# Designing a minibinder against L-rhamnose 1-epimerase

This site on L-rhamnose 1-epimerase from Actinomycetes poses a problem of mixed chemistry. Hydrophobic side chains from helices and strands lie among charged residues and exposed backbone. A binder has to cover the greasy parts without leaving polar groups stripped of water and short of a partner.

Target sequence: MTTSPAPAPVPADDFAALTELLRTTTARSPQRCCFLLRVRPERLVEYVEVHQHVWEEMREALTRTGWRHYSLFLHPQDGLVVGYFESDDAVAAMAAMNNEEINTRWQAQMAQYFVQPDGGRAAVLPQYFYLD

Starting design, a 77-residue minibinder: SLAGEANFGFSVLLMAFLNGRTAEELLKMVEELAAKTGAFTEEDMETLREYAKEGDAEGIVLKAYPAVTEFIAREAQ

A model of the two together, with the target as the first chain:
């Protein structure tokens, strides 16, 4: 059995240079958030289907915590999911949502679908380009 | 997983820094991440607290990056 090597992390000096570029870009916004999830390809149909019936309490929590224009996109060939939402302050909105009891229950139901069986936590992505 | 928590927590920390959160606010996020994952040694935390005292938000992020990266690598083994 062979394993593919994981890609090496970005070297520290390059990360520092990247962070400075991201800090100074006009694309930076506290109001826009993009994140990645990885869904098990064999469970992707079911994952998409359950999102046609998101619990009303979950919908209410998203609204209450300030999530607007919340969109989920997928790459159907491999189960990559891209999430995007807007808010007044995305970091605060994520924190508020993490404190919602209904979100704890929802995430417990969704955990079965993710490739990383012990996690399934999102990877939050900084924006580096924006055209108004 | 602890690796998943560390990856998520660092990605939120980076976004908070890029969005102008203060060094003091970033330190609170690091303390939470440390409590959830154990990604930081006490020596790391002493350094991070000194960056916060200096108001050096960038120093916090750049110090946290290698610590979290090494922690994730260890958890994957």
């Amino acid at each position: 059995m062979t394993t593919s090597p994981a890609p090496a992390p970005v070297p520290a000096d390059d990360f520092a240079a990247l962070t400075e570029l991201l800090r100074t870009t006009t694309a930076r916004s506290p109001q826009r958030c993009c994140f990645l999830l990885r869904v098990r390809p064999e469970r992707l149909v079911e994952y998409v289907e359950v999102h046609q019936h998101v619990w009303e309490e979950m919908r209410e929590a998203l609204t209450r915590t300030g999530w607007r224009h919340y969109s989920l996109f997928l790459h159907p060939q491999d189960g990559l999911v891209v999430g995007y939402f807007e808010s007044d302050d995305a970091v605060a909105a994520m924190a508020a949502m993490n404190n919602e009891e209904i979100n704890t229950r929802w995430q417990a139901q969704m955990a079965q679908y993710f490739v990383q069986p012990d996690g399934g936590r999102a990877a939050v992505l900084p924006q580096y380009f924006y055209l108004d | 997983s602890l690796a998943g928590e560390a990856n998520f927590g660092f990605s939120v920390l980076l976004m908070a820094f890029l969005n102008g959160r203060t060094a003091e606010e970033l330190l609170k996020m690091v303390e939470e991440l440390a409590a959830k994952t154990g990604a930081f040694t006490e020596e790391d935390m002493e350094t991070l607290r000194e960056y916060a005292k200096e108001g050096d938000a960038e120093g916090i992020v750049l110090k946290a990056y290698p610590a979290v990266t090494e922690f994730i690598a260890r958890e994957a083994q």

All structures here are computed, and every verdict on binding is a prediction drawn from the modelled interface, not a measurement. Each variant is made from the current lead, initially the starting design, and compared with it.

## Helix 4 and the target's N-terminal helix

The first variant puts histidine in place of Glu58 and methionine in place of Leu62, both in the binder's helix 4, and ranks far lower. His58 replaces a like-charge approach to the target's Glu20 with a hydrogen bond to its Thr19, while Met62 covers the target's Phe15 and Ala16 as leucine does. Neither looks harmful locally, but the binder loses packing elsewhere, on the target's Val124, Thr19 and Ala12, which suggests a shifted fit.

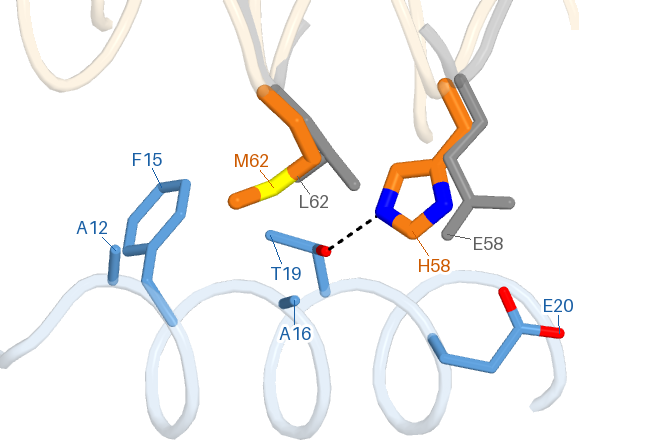
Methionine in place of Leu62 and histidine in place of Glu58, near the target's Phe15, Ala16, Thr19 and Glu20, with old side chains gray, new ones orange and target residues blue. Dashes in these pictures mark polar contacts in a single prediction; the discussion ignores those that don't recur across predictions.

## Helix 1 and the strand around Val124

Valine in place of both Ser11 and Glu58 is predicted to weaken binding greatly. In the current lead, Ser11 of helix 1 hydrogen-bonds to the backbone of the target's Val124, which a valine side chain cannot do. The variant has no reliable modelled placement, so its contacts cannot be read.

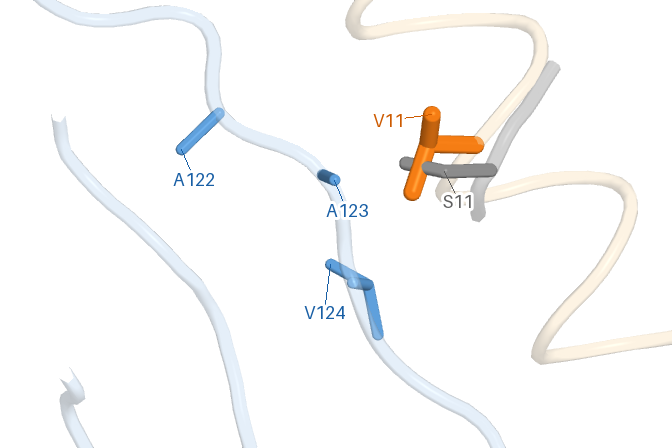
Valine in place of Ser11, beside the target's Ala122, Ala123 and Val124.

With tyrosine in place of Phe8 and lysine in place of Arg21, the ranking is essentially unchanged. Tyr8 gains a hydrogen bond to the target's Asn98 but leaves its Ala122. In the loop after helix 1, Arg21 has a salt bridge to the target's Asp89 and lies against its Val91, whereas lysine only grazes Asp89. Gains and losses may cancel, and neither change is kept.

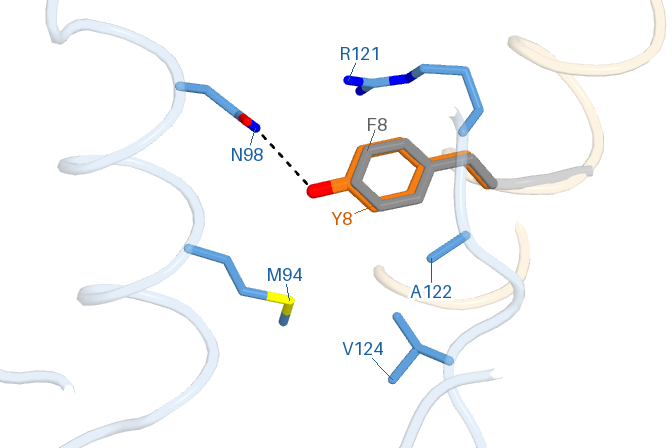
Tyrosine in place of Phe8, among the target's Met94, Asn98, Arg121, Ala122 and Val124.

Tyrosine in place of Phe8, combined with tryptophan in place of Ser11, makes the modelled interaction much weaker. Trp11 reaches the target's Phe15, Ala123 and Val124 but gives up the backbone hydrogen bond. Tyr8 retains only Val124, and the salt bridge from the binder's Glu5 to the target's Arg121 breaks. The bulky indole may be displacing the helix.

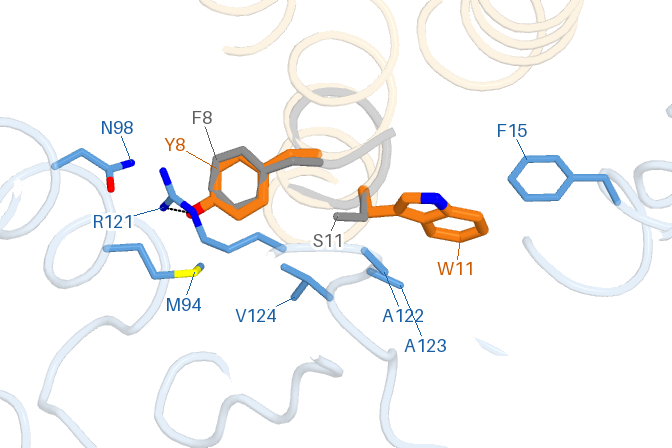
Tyrosine in place of Phe8 and tryptophan in place of Ser11, with the target's Phe15, Asn98 and Arg121 to Val124.

A variant with tyrosine in place of both Phe8 and Arg21 ranks higher and becomes the current lead, carrying both changes forward. Tyr8 keeps phenylalanine's packing on the target's Arg121, Ala122 and Val124 and adds the Asn98 hydrogen bond. Tyr21 forfeits the salt bridge but still covers the target's Val91. This design differs from the Lys21 variant only at that position, so a ring probably suits the hydrophobic Val91 better than lysine does.

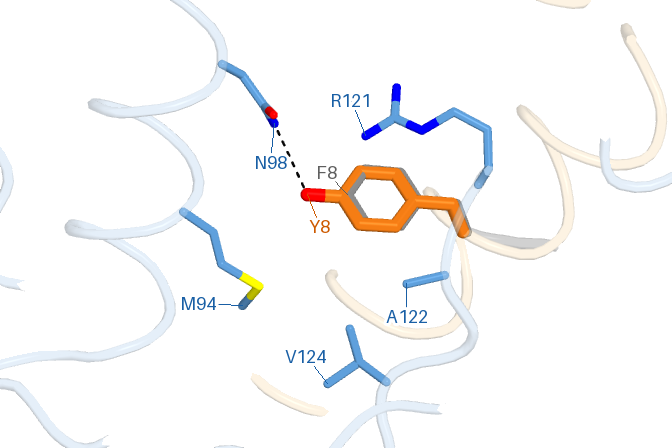
Tyrosine in place of Phe8, shown with the target's Met94, Asn98, Arg121, Ala122 and Val124.

## The Phe15 patch and the edges of the site

Threonine in place of Ser1 and lysine in place of Tyr65 give a far lower ranking. At the binder's tip, Thr1 keeps a hydrogen bond to the backbone of the target's Pro117, though not the packing there. In helix 4, Tyr65 lies across the target's Val10, Ala12 and Phe15 and hydrogen-bonds to the Val10 backbone. Lysine keeps only Phe15, and the binder's Thr69 leaves the target's Pro9. A flexible, charged chain seems a poor substitute for the ring.

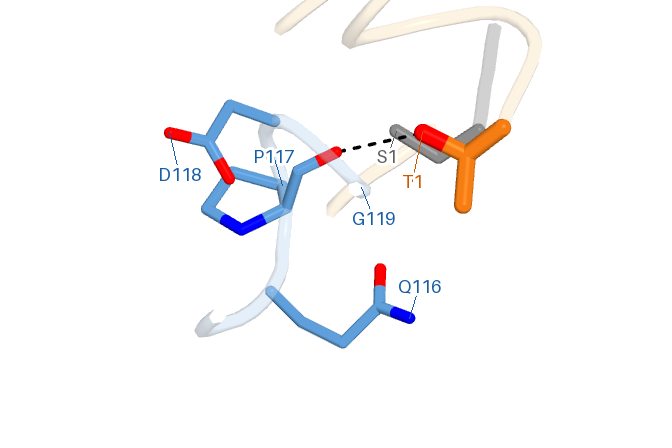
Threonine in place of Ser1, next to the target's Gln116, Pro117, Asp118 and Gly119.

The modelled interaction also gets much weaker with serine in place of Asn7 and lysine in place of Ser11. Asn7 only brushes the target, and serine makes no lasting contact. Lys11 rests on the target's Ala123 and Val124 without the backbone hydrogen bond, and the binder's Tyr8 slips off the target's Ala122. Position 11 is the likelier cause, having more to lose.

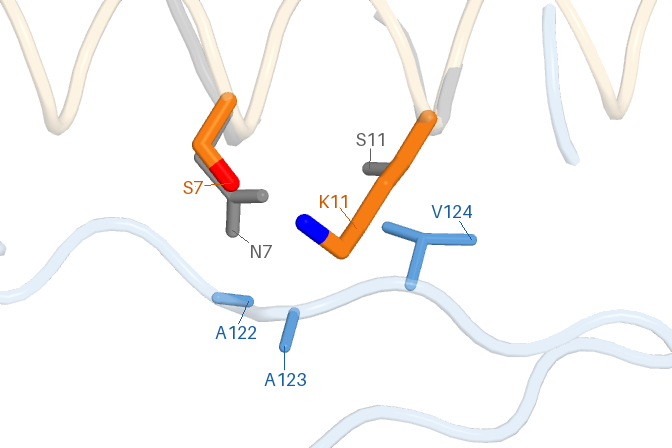
Lysine in place of Ser11 and serine in place of Asn7, along the target's Ala122, Ala123 and Val124.

Next come valine in place of Phe10 and aspartate in place of Leu18, which are predicted to weaken binding sharply. In the current lead, Phe10 meets the target's Phe15, and Leu18 sits against its Leu22, Arg23 and Pro126. Shrinking one hydrophobic side chain and charging the other plausibly undermines helix 1's grip, but the variant's position is too uncertain to show new contacts.

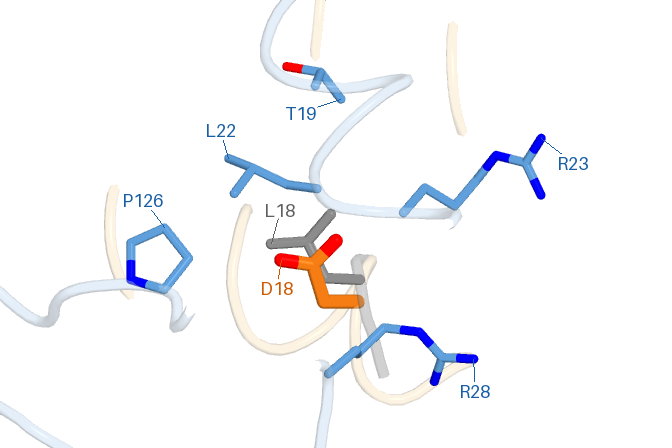
Aspartate in place of Leu18, with the variant overlaid on the earlier design's pose, near the target's Leu22, Arg23 and Pro126.

Lysine in place of Glu58, together with alanine in place of Tyr65, ranks far lower. Lys58 turns the like-charge pairing with the target's Glu20 into a salt bridge. Ala65, however, loses the target's Val10 and Ala12, and the binder's Leu14 comes off the target's Phe15. An exposed ion pair competes with water and apparently cannot repay this much lost packing.

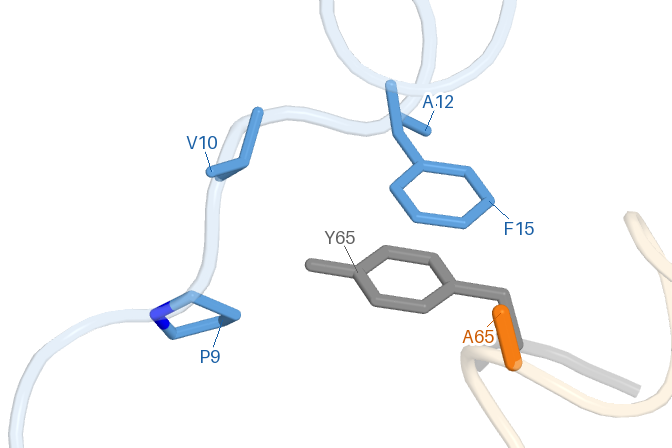
Alanine in place of Tyr65, facing the target's Pro9, Val10, Ala12 and Phe15.

## Aromatic side chains across the interface

With isoleucine in place of Asn7 and phenylalanine in place of Tyr8, the modelled interaction gets weaker. Ile7 gains packing on the target's Ala123, while Phe8 loses the Asn98 hydrogen bond and the contact with Val124. This fits a preference for tyrosine at position 8, although isoleucine may share the responsibility.

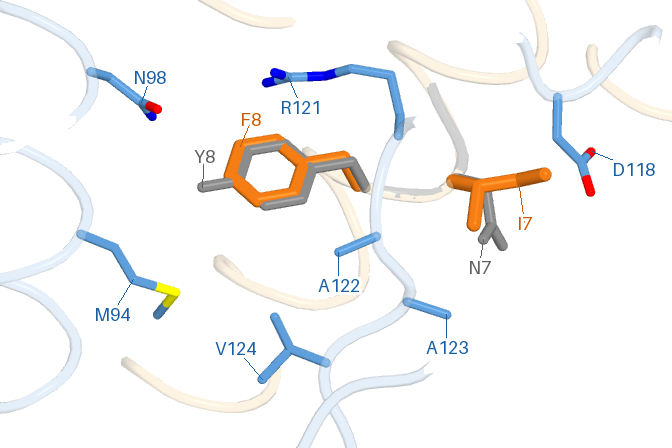
Phenylalanine in place of Tyr8 and isoleucine in place of Asn7, with the target's Asn98 and Arg121 to Val124.

Tyrosine in place of Met15 and valine in place of Thr69 are predicted to weaken binding. Tyr15 keeps methionine's contacts with the target's Val91 and Val124, adds its Ala90, and hydrogen-bonds to the backbone of its Ser29 and Arg32. Val69 meets the target's Pro9 as threonine does. The binder's Ala16 leaves Val91, but the contacts mostly show gains and do not explain the result.

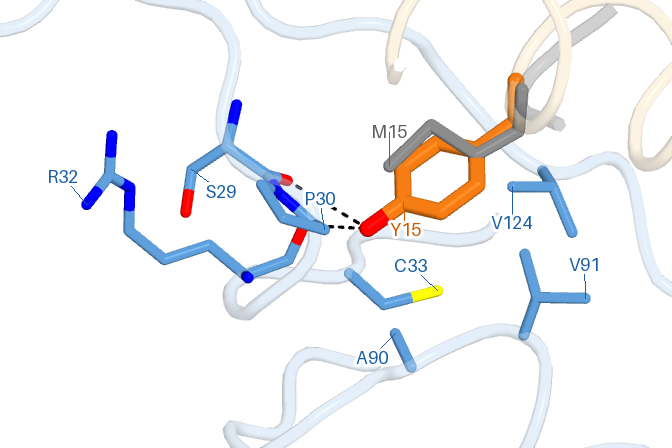
Tyrosine in place of Met15, among the target's Ser29, Arg32, Ala90, Val91 and Val124.

The ranking falls far lower with serine in place of Phe10 and leucine in place of Val61. Ser10 no longer reaches the target's Phe15, and Leu61 settles on its Thr19, where valine only skims Phe15. The binder's Leu14 and Phe17 lose packing too, and its Tyr65 loses the backbone hydrogen bond. Phe10 may support a whole hydrophobic cluster, though the larger Leu61 could also disturb it.

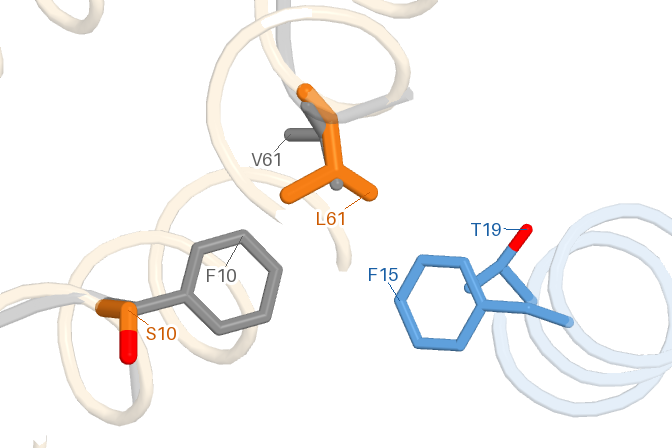
Leucine in place of Val61 and serine in place of Phe10, by the target's Phe15 and Thr19.

Putting tryptophan in place of both Phe17 and Tyr21 makes the modelled interaction weaker. The larger rings find the same partners on the target: Thr19 and Arg23 for Trp17, and Val91 for Trp21. Meanwhile the binder's Met15 loses Val91, so the extra bulk may simply crowd existing packing.

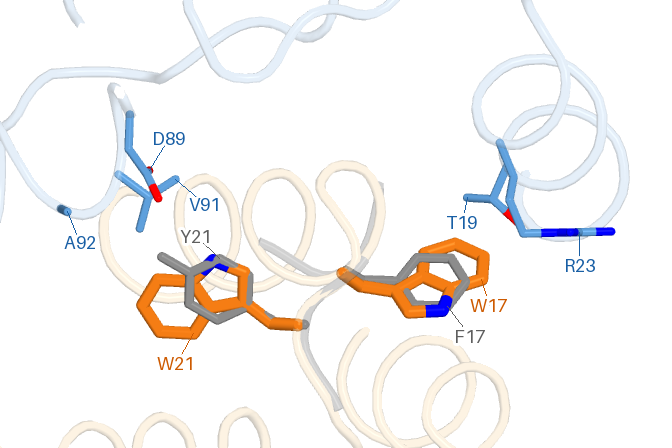
Tryptophan in place of Phe17 and Tyr21, with the target's Thr19, Arg23, Asp89 and Val91.

## The Arg121 loop, the Val10 backbone and the Val124 strand

Arginine in place of Glu5, paired with phenylalanine in place of Tyr65, ranks lower. Position 5 switches its salt bridge from the target's Arg121 to its Asp118, and the binder's Tyr8 loses the bond to the target's Asn98 despite new contacts along the strand. Phe65 stays on the target's Val10 and Phe15, but loses Ala12 and has no hydroxyl for the Val10 backbone. Either change could account for the drop.

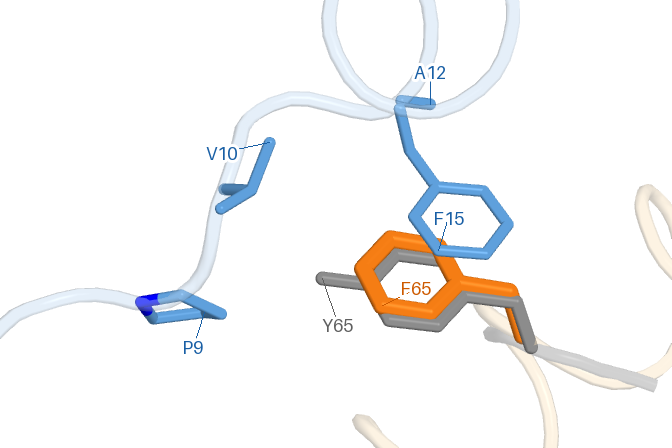
Phenylalanine in place of Tyr65, against the target's Pro9, Val10, Ala12 and Phe15.

Isoleucine in place of Glu5 and arginine in place of Asn7 are likewise predicted to weaken binding. Ile5 gives up the salt bridge to the target's Arg121, and Arg7 stays as marginal as asparagine. The binder's Tyr8 moves its hydrogen bond from the target's Asn98 to Arg121. Both replacements for Glu5 thus accompany a rearranged edge, suggesting that the glutamate helps hold it in register.

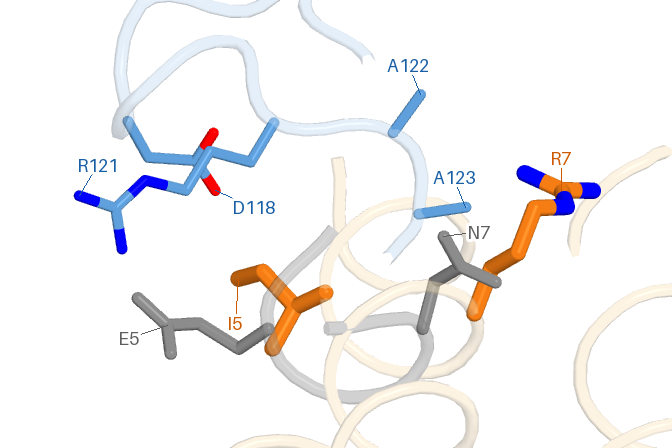
Isoleucine in place of Glu5 and arginine in place of Asn7, near the target's Asp118, Arg121, Ala122 and Ala123.

A variant with leucine in place of Ser11 and asparagine in place of Glu58 ranks far lower. Leu11 touches the target's Ala123 and Val124 but cannot bond to the backbone, and the binder's Leu18 comes away from the target's Pro126. Asn58 removes the like charge yet hardly reaches the target. Hydrophobic contact at position 11 again appears not to replace the hydrogen bond.

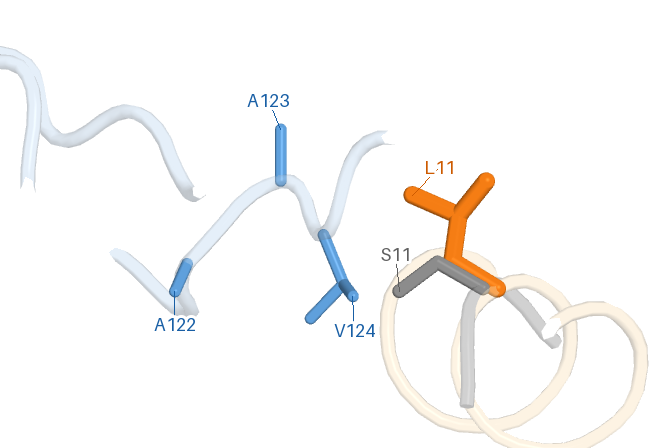
Leucine in place of Ser11, beside the target's Ala122, Ala123 and Val124.

With threonine in place of Ser1 and phenylalanine in place of Tyr65, the modelled interaction gets weaker. Thr1 preserves serine's contacts with the target's Pro117, while Phe65 again loses its Ala12 and the Val10 hydrogen bond, pointing to the missing hydroxyl. The earlier Thr1 variant, identical except for Lys65, falls further, so the ring itself seems to matter too.

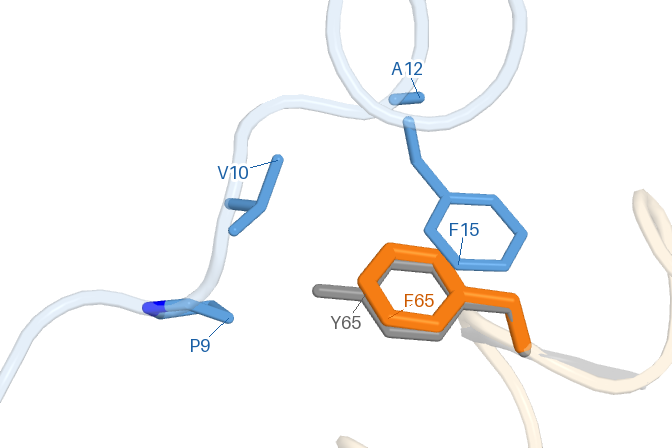
Phenylalanine in place of Tyr65, with the target's Pro9, Val10, Ala12 and Phe15.

Aspartate in place of Ser11 and leucine in place of Met15 are predicted to strengthen binding, and both are kept. Asp11 retains the packing and backbone hydrogen bond at the target's Val124, plausibly because a short carboxylate accepts well from a backbone amide. Leu15 stays on the target's Val91 and releases Val124. The binder's Val12 now reaches Val91 as well, and its Asn19 moves from the target's Pro30 to hydrogen-bond with Gln31. Neither change is tested alone, so the gain belongs to the pair.

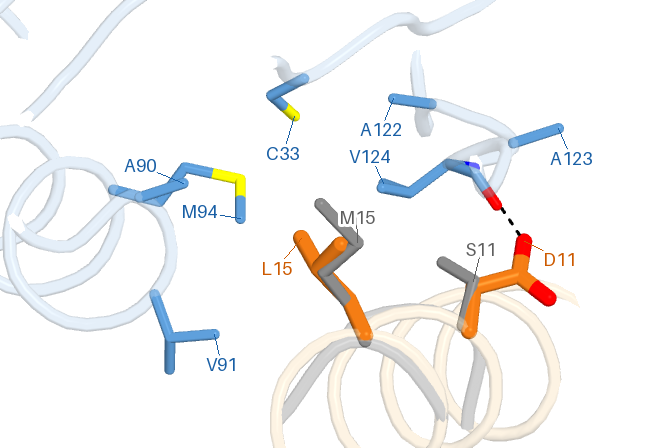
Leucine in place of Met15 and aspartate in place of Ser11, with the target's Val91, Met94, Ala123 and Val124.

## The whole interface

This variant is the best overall. It carries Tyr8, Asp11, Leu15 and Tyr21, ranks far higher than the starting design, and has a confidently predicted interface.

Final design: SLAGEANYGFDVLLLAFLNGYTAEELLKMVEELAAKTGAFTEEDMETLREYAKEGDAEGIVLKAYPAVTEFIAREAQ

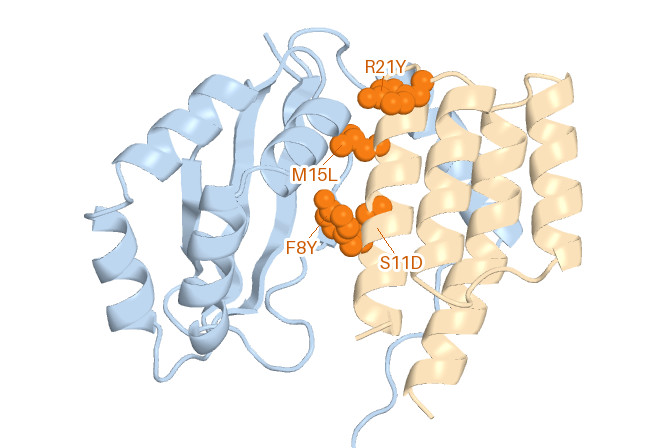
The final complex, with the target pale blue, the binder pale orange and side chains that differ from the start as orange spheres.

## What this target wants

The predictions favor a hydrophobic core on the binder. Phe10, Leu14, Val61 and Leu62 surround the target's Phe15, Phe17 and Leu18 cover its Thr19, Leu22, Arg23 and Pro126, and Val12, Leu15 and Ala16 gather on its Val91.

They also favor well-placed bonds to the target's backbone. Position 11 does best with a short polar side chain, serine or aspartate, that reaches the Val124 backbone. Position 65 does best with tyrosine, whose ring packs while its hydroxyl meets the Val10 backbone.

At the edges, the preferred binder residues are Glu5 opposite the target's Arg121, Tyr8 across its Arg121, Ala122 and Val124, and Tyr21 over its Val91 and Asp89. Tyr8's bond to the target's Asn98 is absent from the final model, so it may be dispensable.

The predictions argue against hydrophobic or long side chains at position 11, shrinking Phe10, charging Leu18 and enlarging the rings at 17 and 21, though all of this evidence comes from paired changes. Glu58 remains near the target's Glu20, and no variant that relieves this like charge ranks higher. Here the predictions favor preserving the packing and backbone bonds over adding contacts or tidying surface charge.